Scientist: A leucine on a loop of the target meets the nanobody's framework at this site. The target is a bacterial blue (type 1) copper domain-containing protein.

Its sequence is: MLNRFRAVFVFLVFCGGSLIAAEHEVGQKNKGFTVESLKIKVGDVVSFPNYDTFYHNVYSLSPTKIFDLGSYSQGKTQKVKFEKPGKITVQCAIHPEMKMTIDVQ

The starting nanobody is: EVQLVESGGGLVQPGGSLRLSCAASGFIISNKNNAWYRQAPGKGRELVAGITTVGVKSYADSVKGRFTISRDNAKNTLYLQMNSLRPEDTAVYYCAAVTGFSPYTGSGDSYWGQGTLVTVSS

Predicted structure:
């Protein structure tokens, strides 16, 4: 007659991973975004440097993060922090075919 | 005083049409990117249609070919023409104007209307 008490140690492994937000780059070059699709985590930052010799804009109408970074010239950059999970379509108001997607997880 | 006021919502049968209006005061609506959003009961707010400062229009896949966003700059008013309405279009519809981005706060502001209810039901 095998009667055993199994002591189940539930280790709550609190994975305290990095709480520091990562920074990602999505450049604007040759009338395009240098990244077509980007996966990031909640709290991460994306920079949008303008590598072209002409003005670019970066905006989003996606409910996850709505913004308009204005227009800026070569060598300038703007940054956005993404605070909610979801998909964001990022576009340029000056060049209508420029778009990319950020998936915040 | 900055204000966006939606109108034109109501009860309509499937296949019907409605035209929503969003009258802006206190700013020039065409100086901002504008959009219509909707929120159905129990769901998150979703983008329906957008129009940029230069007039580029975009639509959610679920409304392409049925809805048309437009802007009358002389009347400072944004419109959404909704045709071939379906029960799944039932929602509160909001207009918005996207303001600038502040590097100090890390966030942009938007002006929002109070919403107008659209109910599509037989």
């Amino acid at each position: 007659m095998l009667n055993r008490f199994r002591a189940v140690f539930v280790f709550l492994v609190f994975c305290g991973g990095s709480l520091i937000a990562a920074e990602h780059e999505v450049g604007q070059k040759n009338k395009g975004f240098t990244v077509e699709s980007l996966k990031i985590k909640v709290g991460d930052v994306v920079s949008f440097p303008n590598y072209d010799t002409f003005y670019h804009n970066v905006y989003s109408l996606s409910p996850t993060k709505i913004f308009d970074l204005g227009s800026y010239s070569q060598g300038k950059t703007q940054k956005v922090k993404f605070e909610k999970p979801g998909k964001i379509t990022v576009q340029c108001a000056i060049h209508p075919e420029m778009k990319m997607t950020i998936d915040v997880q | 005083e900055v204000q966006l006021v939606e109108s034109g919502g109501g009860l309509v049968q499937p296949g019907g049409s409605l035209r929503l209006s969003c009258a802006a005061s206190g700013f020039i609506i065409s100086n901002k990117n504008n959009a219509w959003y909707r929120q159905a009961p129990g769901k998150g707010r979703e983008l329906v249609a957008g129009i940029t400062t230069v007039g580029v229009k975009s639509y959610a896949d679920s409304v392409k070919g049925r809805f048309t966003i437009s802007r009358d700059n002389a009347k400072n008013t944004l419109y959404l023409q909704m045709n071939s309405l379906r029960p799944e279009d039932t929602a509160v519809y909001y207009c918005a104007a996207v303001t600038g981005f502040s590097p100090y706060t890390g966030s942009g502001d938007s002006y929002w209307g109070q919403g107008t209810l659209v109910t599509v039901s037989s």

How do they fit together?

Colleague: That leucine, target L61, lies against binder A35, Y37 and L47, numbered sequentially along each chain. The structures are computed rather than measured, as is each change in binding, which reflects how a model judges the variant's interface. Each mutation is made on the best design so far, the template.

Scientist: What does S110D in CDR3 do?

Colleague: It is predicted to be strongly deleterious. The serine only grazes target I66, yet with aspartate the binder cannot be placed reliably. A charge may be unwelcome beside that hydrophobic side chain. The template stays.

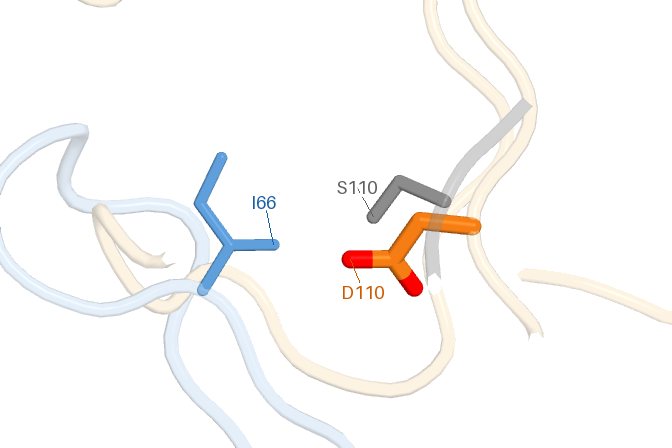
S110D is overlaid on the earlier pose near target I66, with the old side chain gray, the new one orange and the target blue. Each close-up shows one of several predicted models, with close polar atoms joined by dashes; the text counts only contacts that most of the models share.

Scientist: And T52F in CDR2?

Colleague: That design is expected to be a much weaker binder, so T52 remains. Threonine rests against target Y59, while phenylalanine yields no trustworthy pose, perhaps because its ring needs more room.

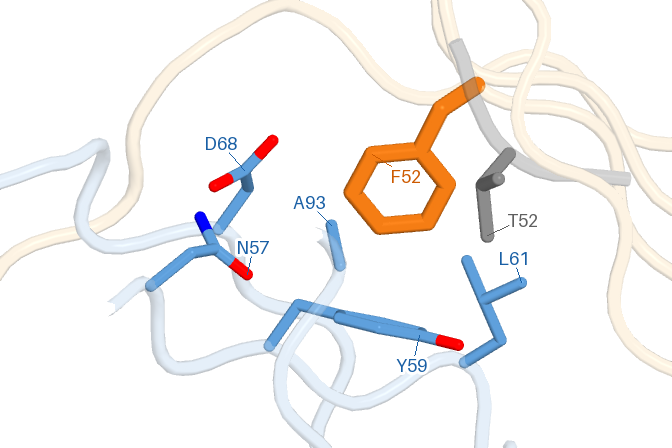
T52F is shown with target N57, Y59, L61, D68 and A93.

Scientist: How does V98Y in CDR3 fare?

Colleague: It too is predicted to be highly deleterious and is dropped. Valine fits against target I66 and F67, a natural hydrophobic match. With tyrosine the docking is uncertain, so crowding is only an inference.

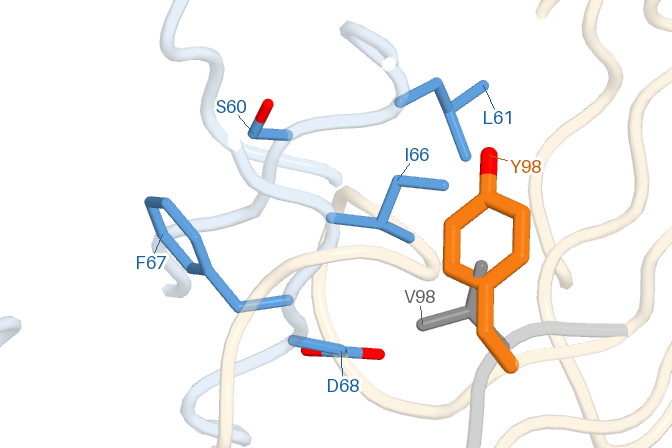
V98Y is overlaid on the earlier pose beside target L61, I66, F67 and D68.

Scientist: What about T53Y in CDR2?

Colleague: The prediction is a large benefit, and this becomes the template. Threonine has no consistent partner, whereas tyrosine hydrogen-bonds to target S71 and leans on A93. Its long ring and hydroxyl apparently span a gap that threonine cannot. Binder Y104 also gains contact with target V45.

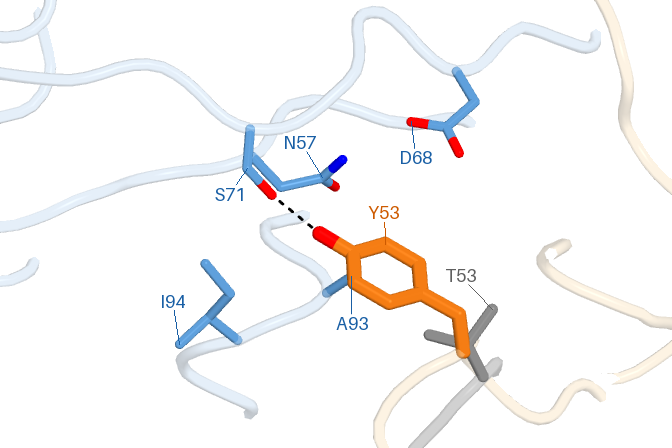
T53Y is shown with target D68, S71 and A93.

Scientist: What happens with G106D in CDR3?

Colleague: It is predicted to be neutral and is not kept. The backbone hydrogen bond switches from target K65 to E83, and the aspartate touches E83 and K84. Repulsion from the similarly charged E83 may cancel any gain.

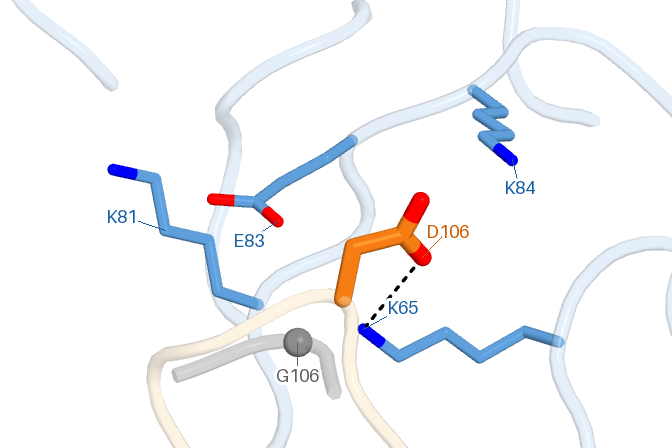
G106D appears among target K65, K81, E83 and K84.

Scientist: And G100I, in the same loop?

Colleague: This is expected to be a stronger binder, and it takes over as the template. Glycine scarcely reaches target D68, while isoleucine lies against D68 and G70. Binder F101 gains a backbone-to-backbone hydrogen bond with D68, and binder N33 now meets target Y59. The branched side chain may steady the loop along the target's strand.

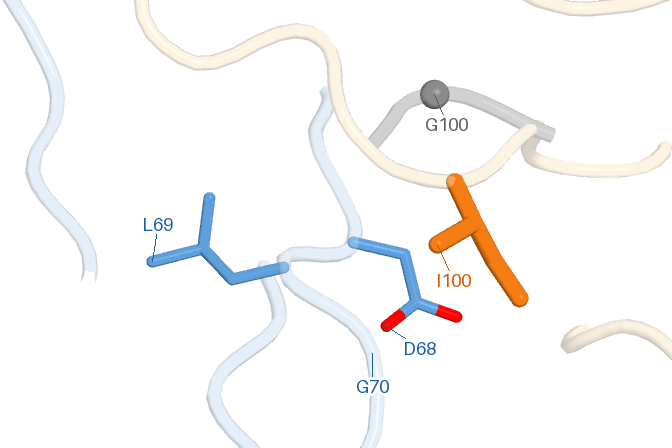
G100I is shown by target D68, L69 and G70, with the old binder overlaid on the new pose.

Scientist: What does S110K give?

Colleague: A weaker binder is expected, so serine stays. Lysine makes fuller contact with target I66, but binder I100 loses its contact with target D68. Since both charges fare poorly here, a small neutral residue seems to suit the position.

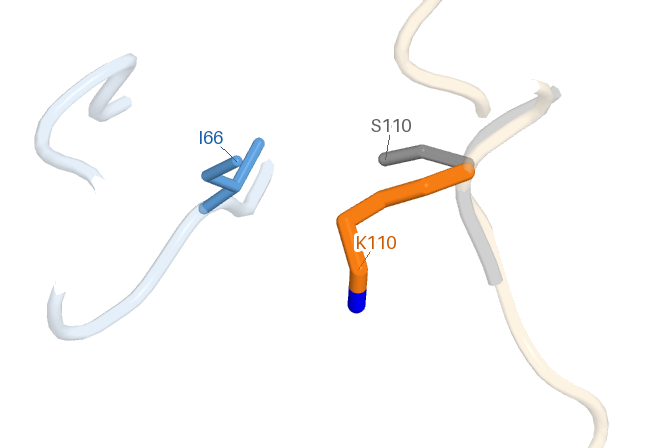
S110K is shown next to target I66.

Scientist: How about A35L in CDR1?

Colleague: It is predicted to be severely deleterious and is discarded. Alanine already touches target L61, and leucine leaves the complex without a dependable arrangement. There is probably little space beyond a methyl group.

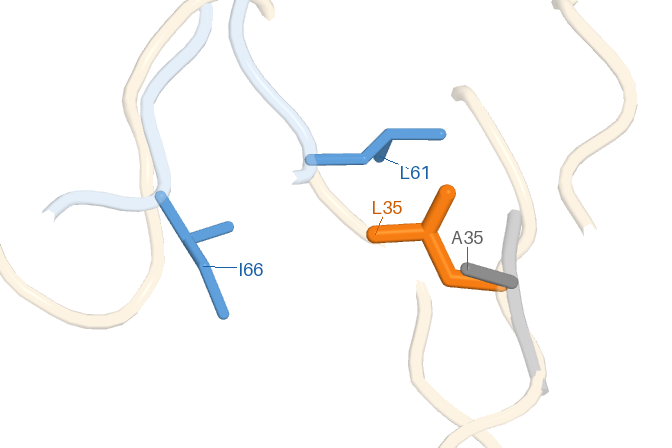
A35L is overlaid on the earlier pose with target L61 and I66.

Scientist: What if the template takes Y53H?

Colleague: That is predicted to be deleterious, and tyrosine is retained. Histidine keeps neither the bond to target S71 nor the contact with A93, and binder N33 parts from target Y59. The smaller ring may fall short.

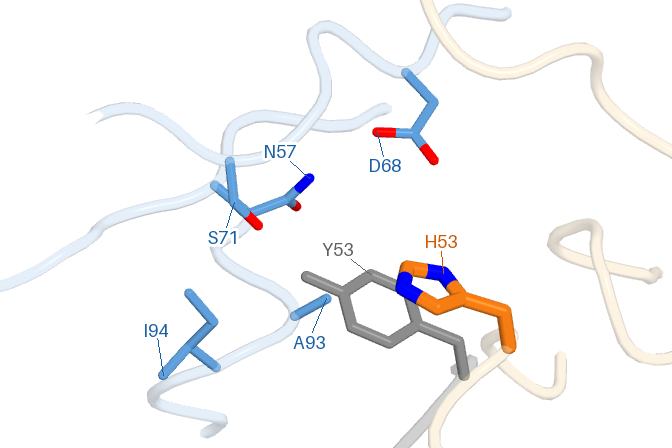
Y53H is shown with target D68, S71 and A93.

Scientist: And Y53M?

Colleague: It is also expected to bind more weakly than the template, which stands. Methionine gives up the tyrosine's contacts and just brushes target D68. The binder shifts, and its T52 loses target Y59 and A93. A flexible hydrophobic chain seems a poor substitute for a rigid ring with a hydroxyl.

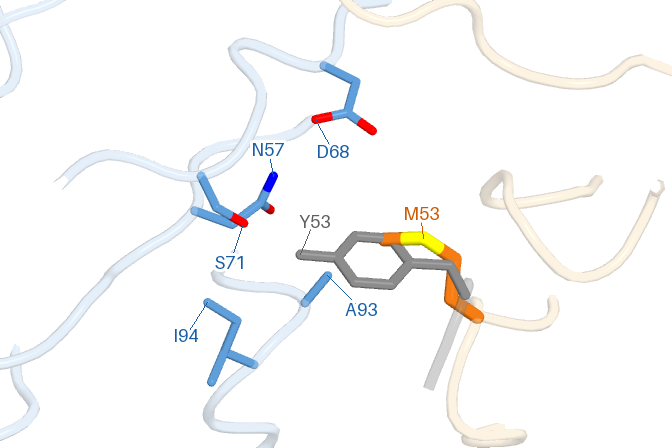
Y53M appears near target D68, S71 and A93.

Scientist: What comes of P103F in CDR3?

Colleague: It is predicted to be beneficial and joins the template. Proline makes no lasting contact, but phenylalanine settles against target V45, K79 and V80. The valines and the lysine's hydrocarbon stem plausibly offer the ring a nonpolar surface to cover.

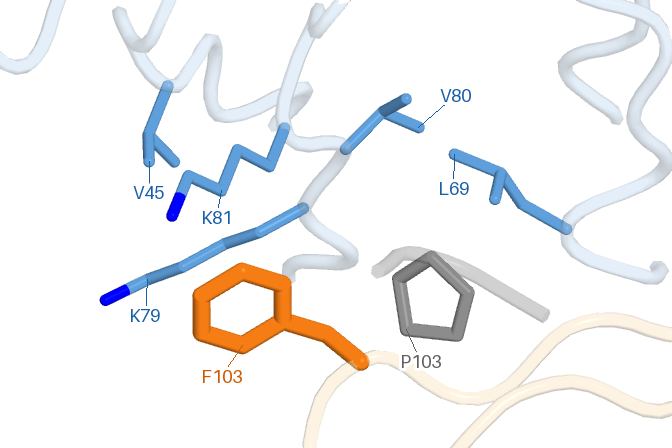
P103F is shown with target V45, L69, K79, V80 and K81.

Scientist: Back in CDR2, what about Y53E?

Colleague: A deleterious effect is predicted, so Y53 stays. In place of the contacts with target S71 and A93, glutamate brings a negative charge close to target D68, which probably repels it. Binder F101 gains target F67, but binder T52 loses A93.

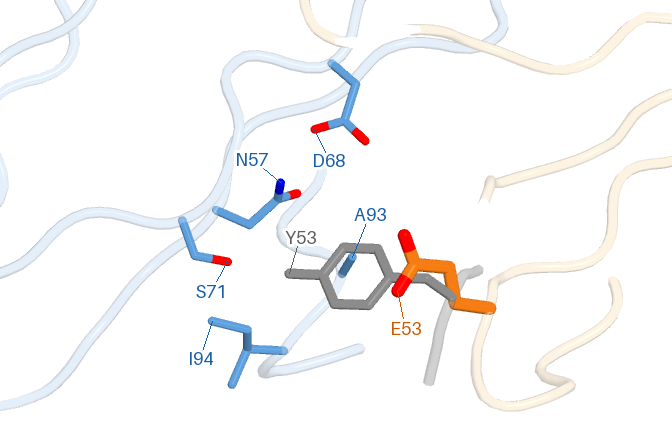
Y53E is drawn beside target D68, S71 and A93.

Scientist: How does N33Y in CDR1 turn out?

Colleague: The design is expected to be a far weaker binder and is set aside. Asparagine hydrogen-bonds to target D68. Tyrosine instead bonds to target N57 and touches Y59, D68 and A93, while binder Y53 loses A93. The two tyrosines may compete for space, though the contacts hardly explain so large a drop.

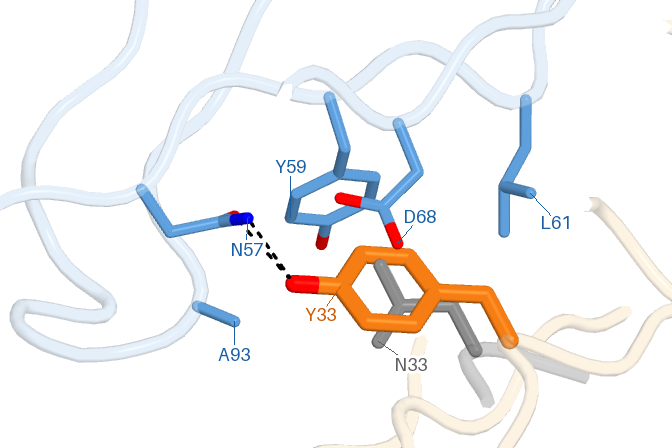
N33Y is shown among target N57, Y59, D68 and A93.

Scientist: And G50N in CDR2?

Colleague: It is predicted to be deleterious, leaving the template unchanged. Asparagine presses on target L61, which glycine only skims. That added contact does not itself explain the loss, but a polar amide may sit poorly against leucine.

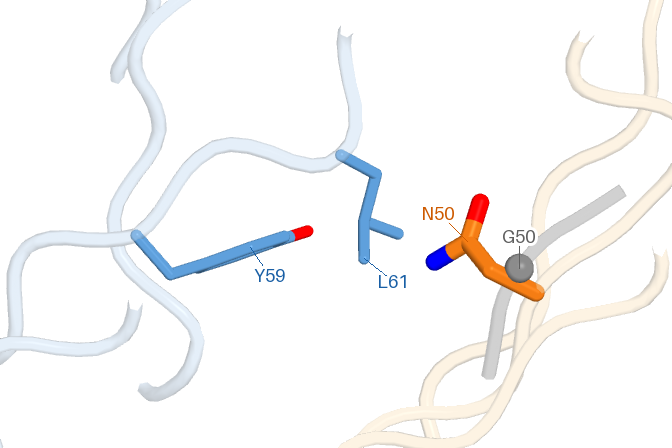
G50N is shown with target Y59 and L61.

Scientist: What does S102K in CDR3 do?

Colleague: The prediction is neutral, and serine stays. Neither side chain engages the target consistently, which probably explains the indifference.

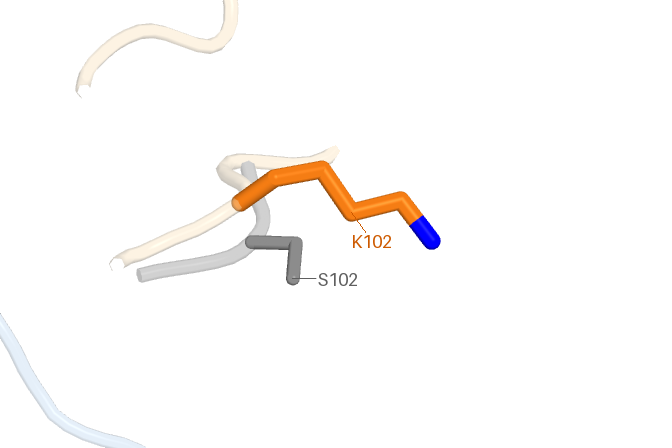
S102K is shown with no target residue close enough to draw.

Scientist: What about N33I?

Colleague: A stronger binder is expected, and it becomes the template. Isoleucine trades the hydrogen bond to target D68 for packing against Y59, L61 and D68. Binder Y53 now bonds to D68 instead of target S71. A compact hydrophobic residue seems to fit where the bulkier tyrosine does not, while the aspartate still has a polar partner.

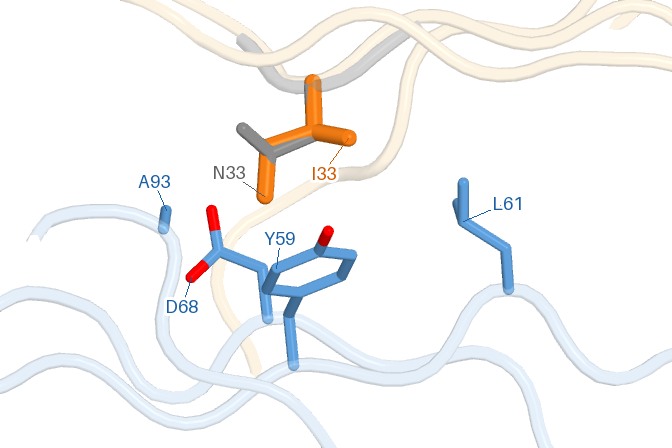
N33I is shown with target Y59, L61, D68 and A93.

Scientist: Which design is best overall?

Colleague: The one carrying N33I/T53Y/G100I/P103F. It is expected to be a much stronger binder than the starting nanobody, and its interface is predicted with confidence.

Its sequence is: EVQLVESGGGLVQPGGSLRLSCAASGFIISNKINAWYRQAPGKGRELVAGITYVGVKSYADSVKGRFTISRDNAKNTLYLQMNSLRPEDTAVYYCAAVTIFSFYTGSGDSYWGQGTLVTVSS

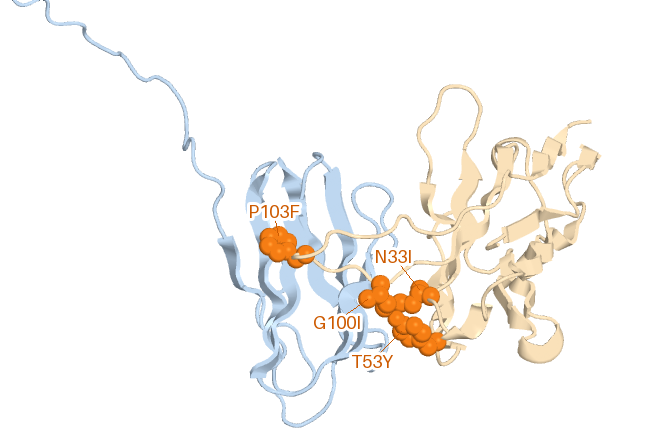
The whole final complex has the target pale blue, the binder pale orange and the side chains of N33I/T53Y/G100I/P103F as orange spheres.

Scientist: So what does this target want from a binder?

Colleague: The predictions favor closely fitted hydrophobic coverage with a few hydrogen bonds. Binder I33, A35, Y37 and L47 surround target L61, with Y37 bonding to its backbone, while binder Y37, V98 and W112 cover target I66. In CDR2, a small T52 meets target Y59 and A93, and V56 meets target P96. Position 53 favors tyrosine, which reaches A93 and offers a hydrogen bond, over threonine, histidine, methionine or glutamate. In CDR3, a branched I100 and the backbone of F101 engage target D68, and the rings of F101 and F103 cover the patch around target L69, V45 and V80.

The predictions disfavor larger side chains of the kinds tried at binder positions 35, 50, 52 and 98, tyrosine at 33, and either charge at 110. Lysine at 102 and aspartate at 106 bring no clear gain. Added bulk tends to pay where an uncharged side chain can reach uncovered surface, and to cost where the fit is already close.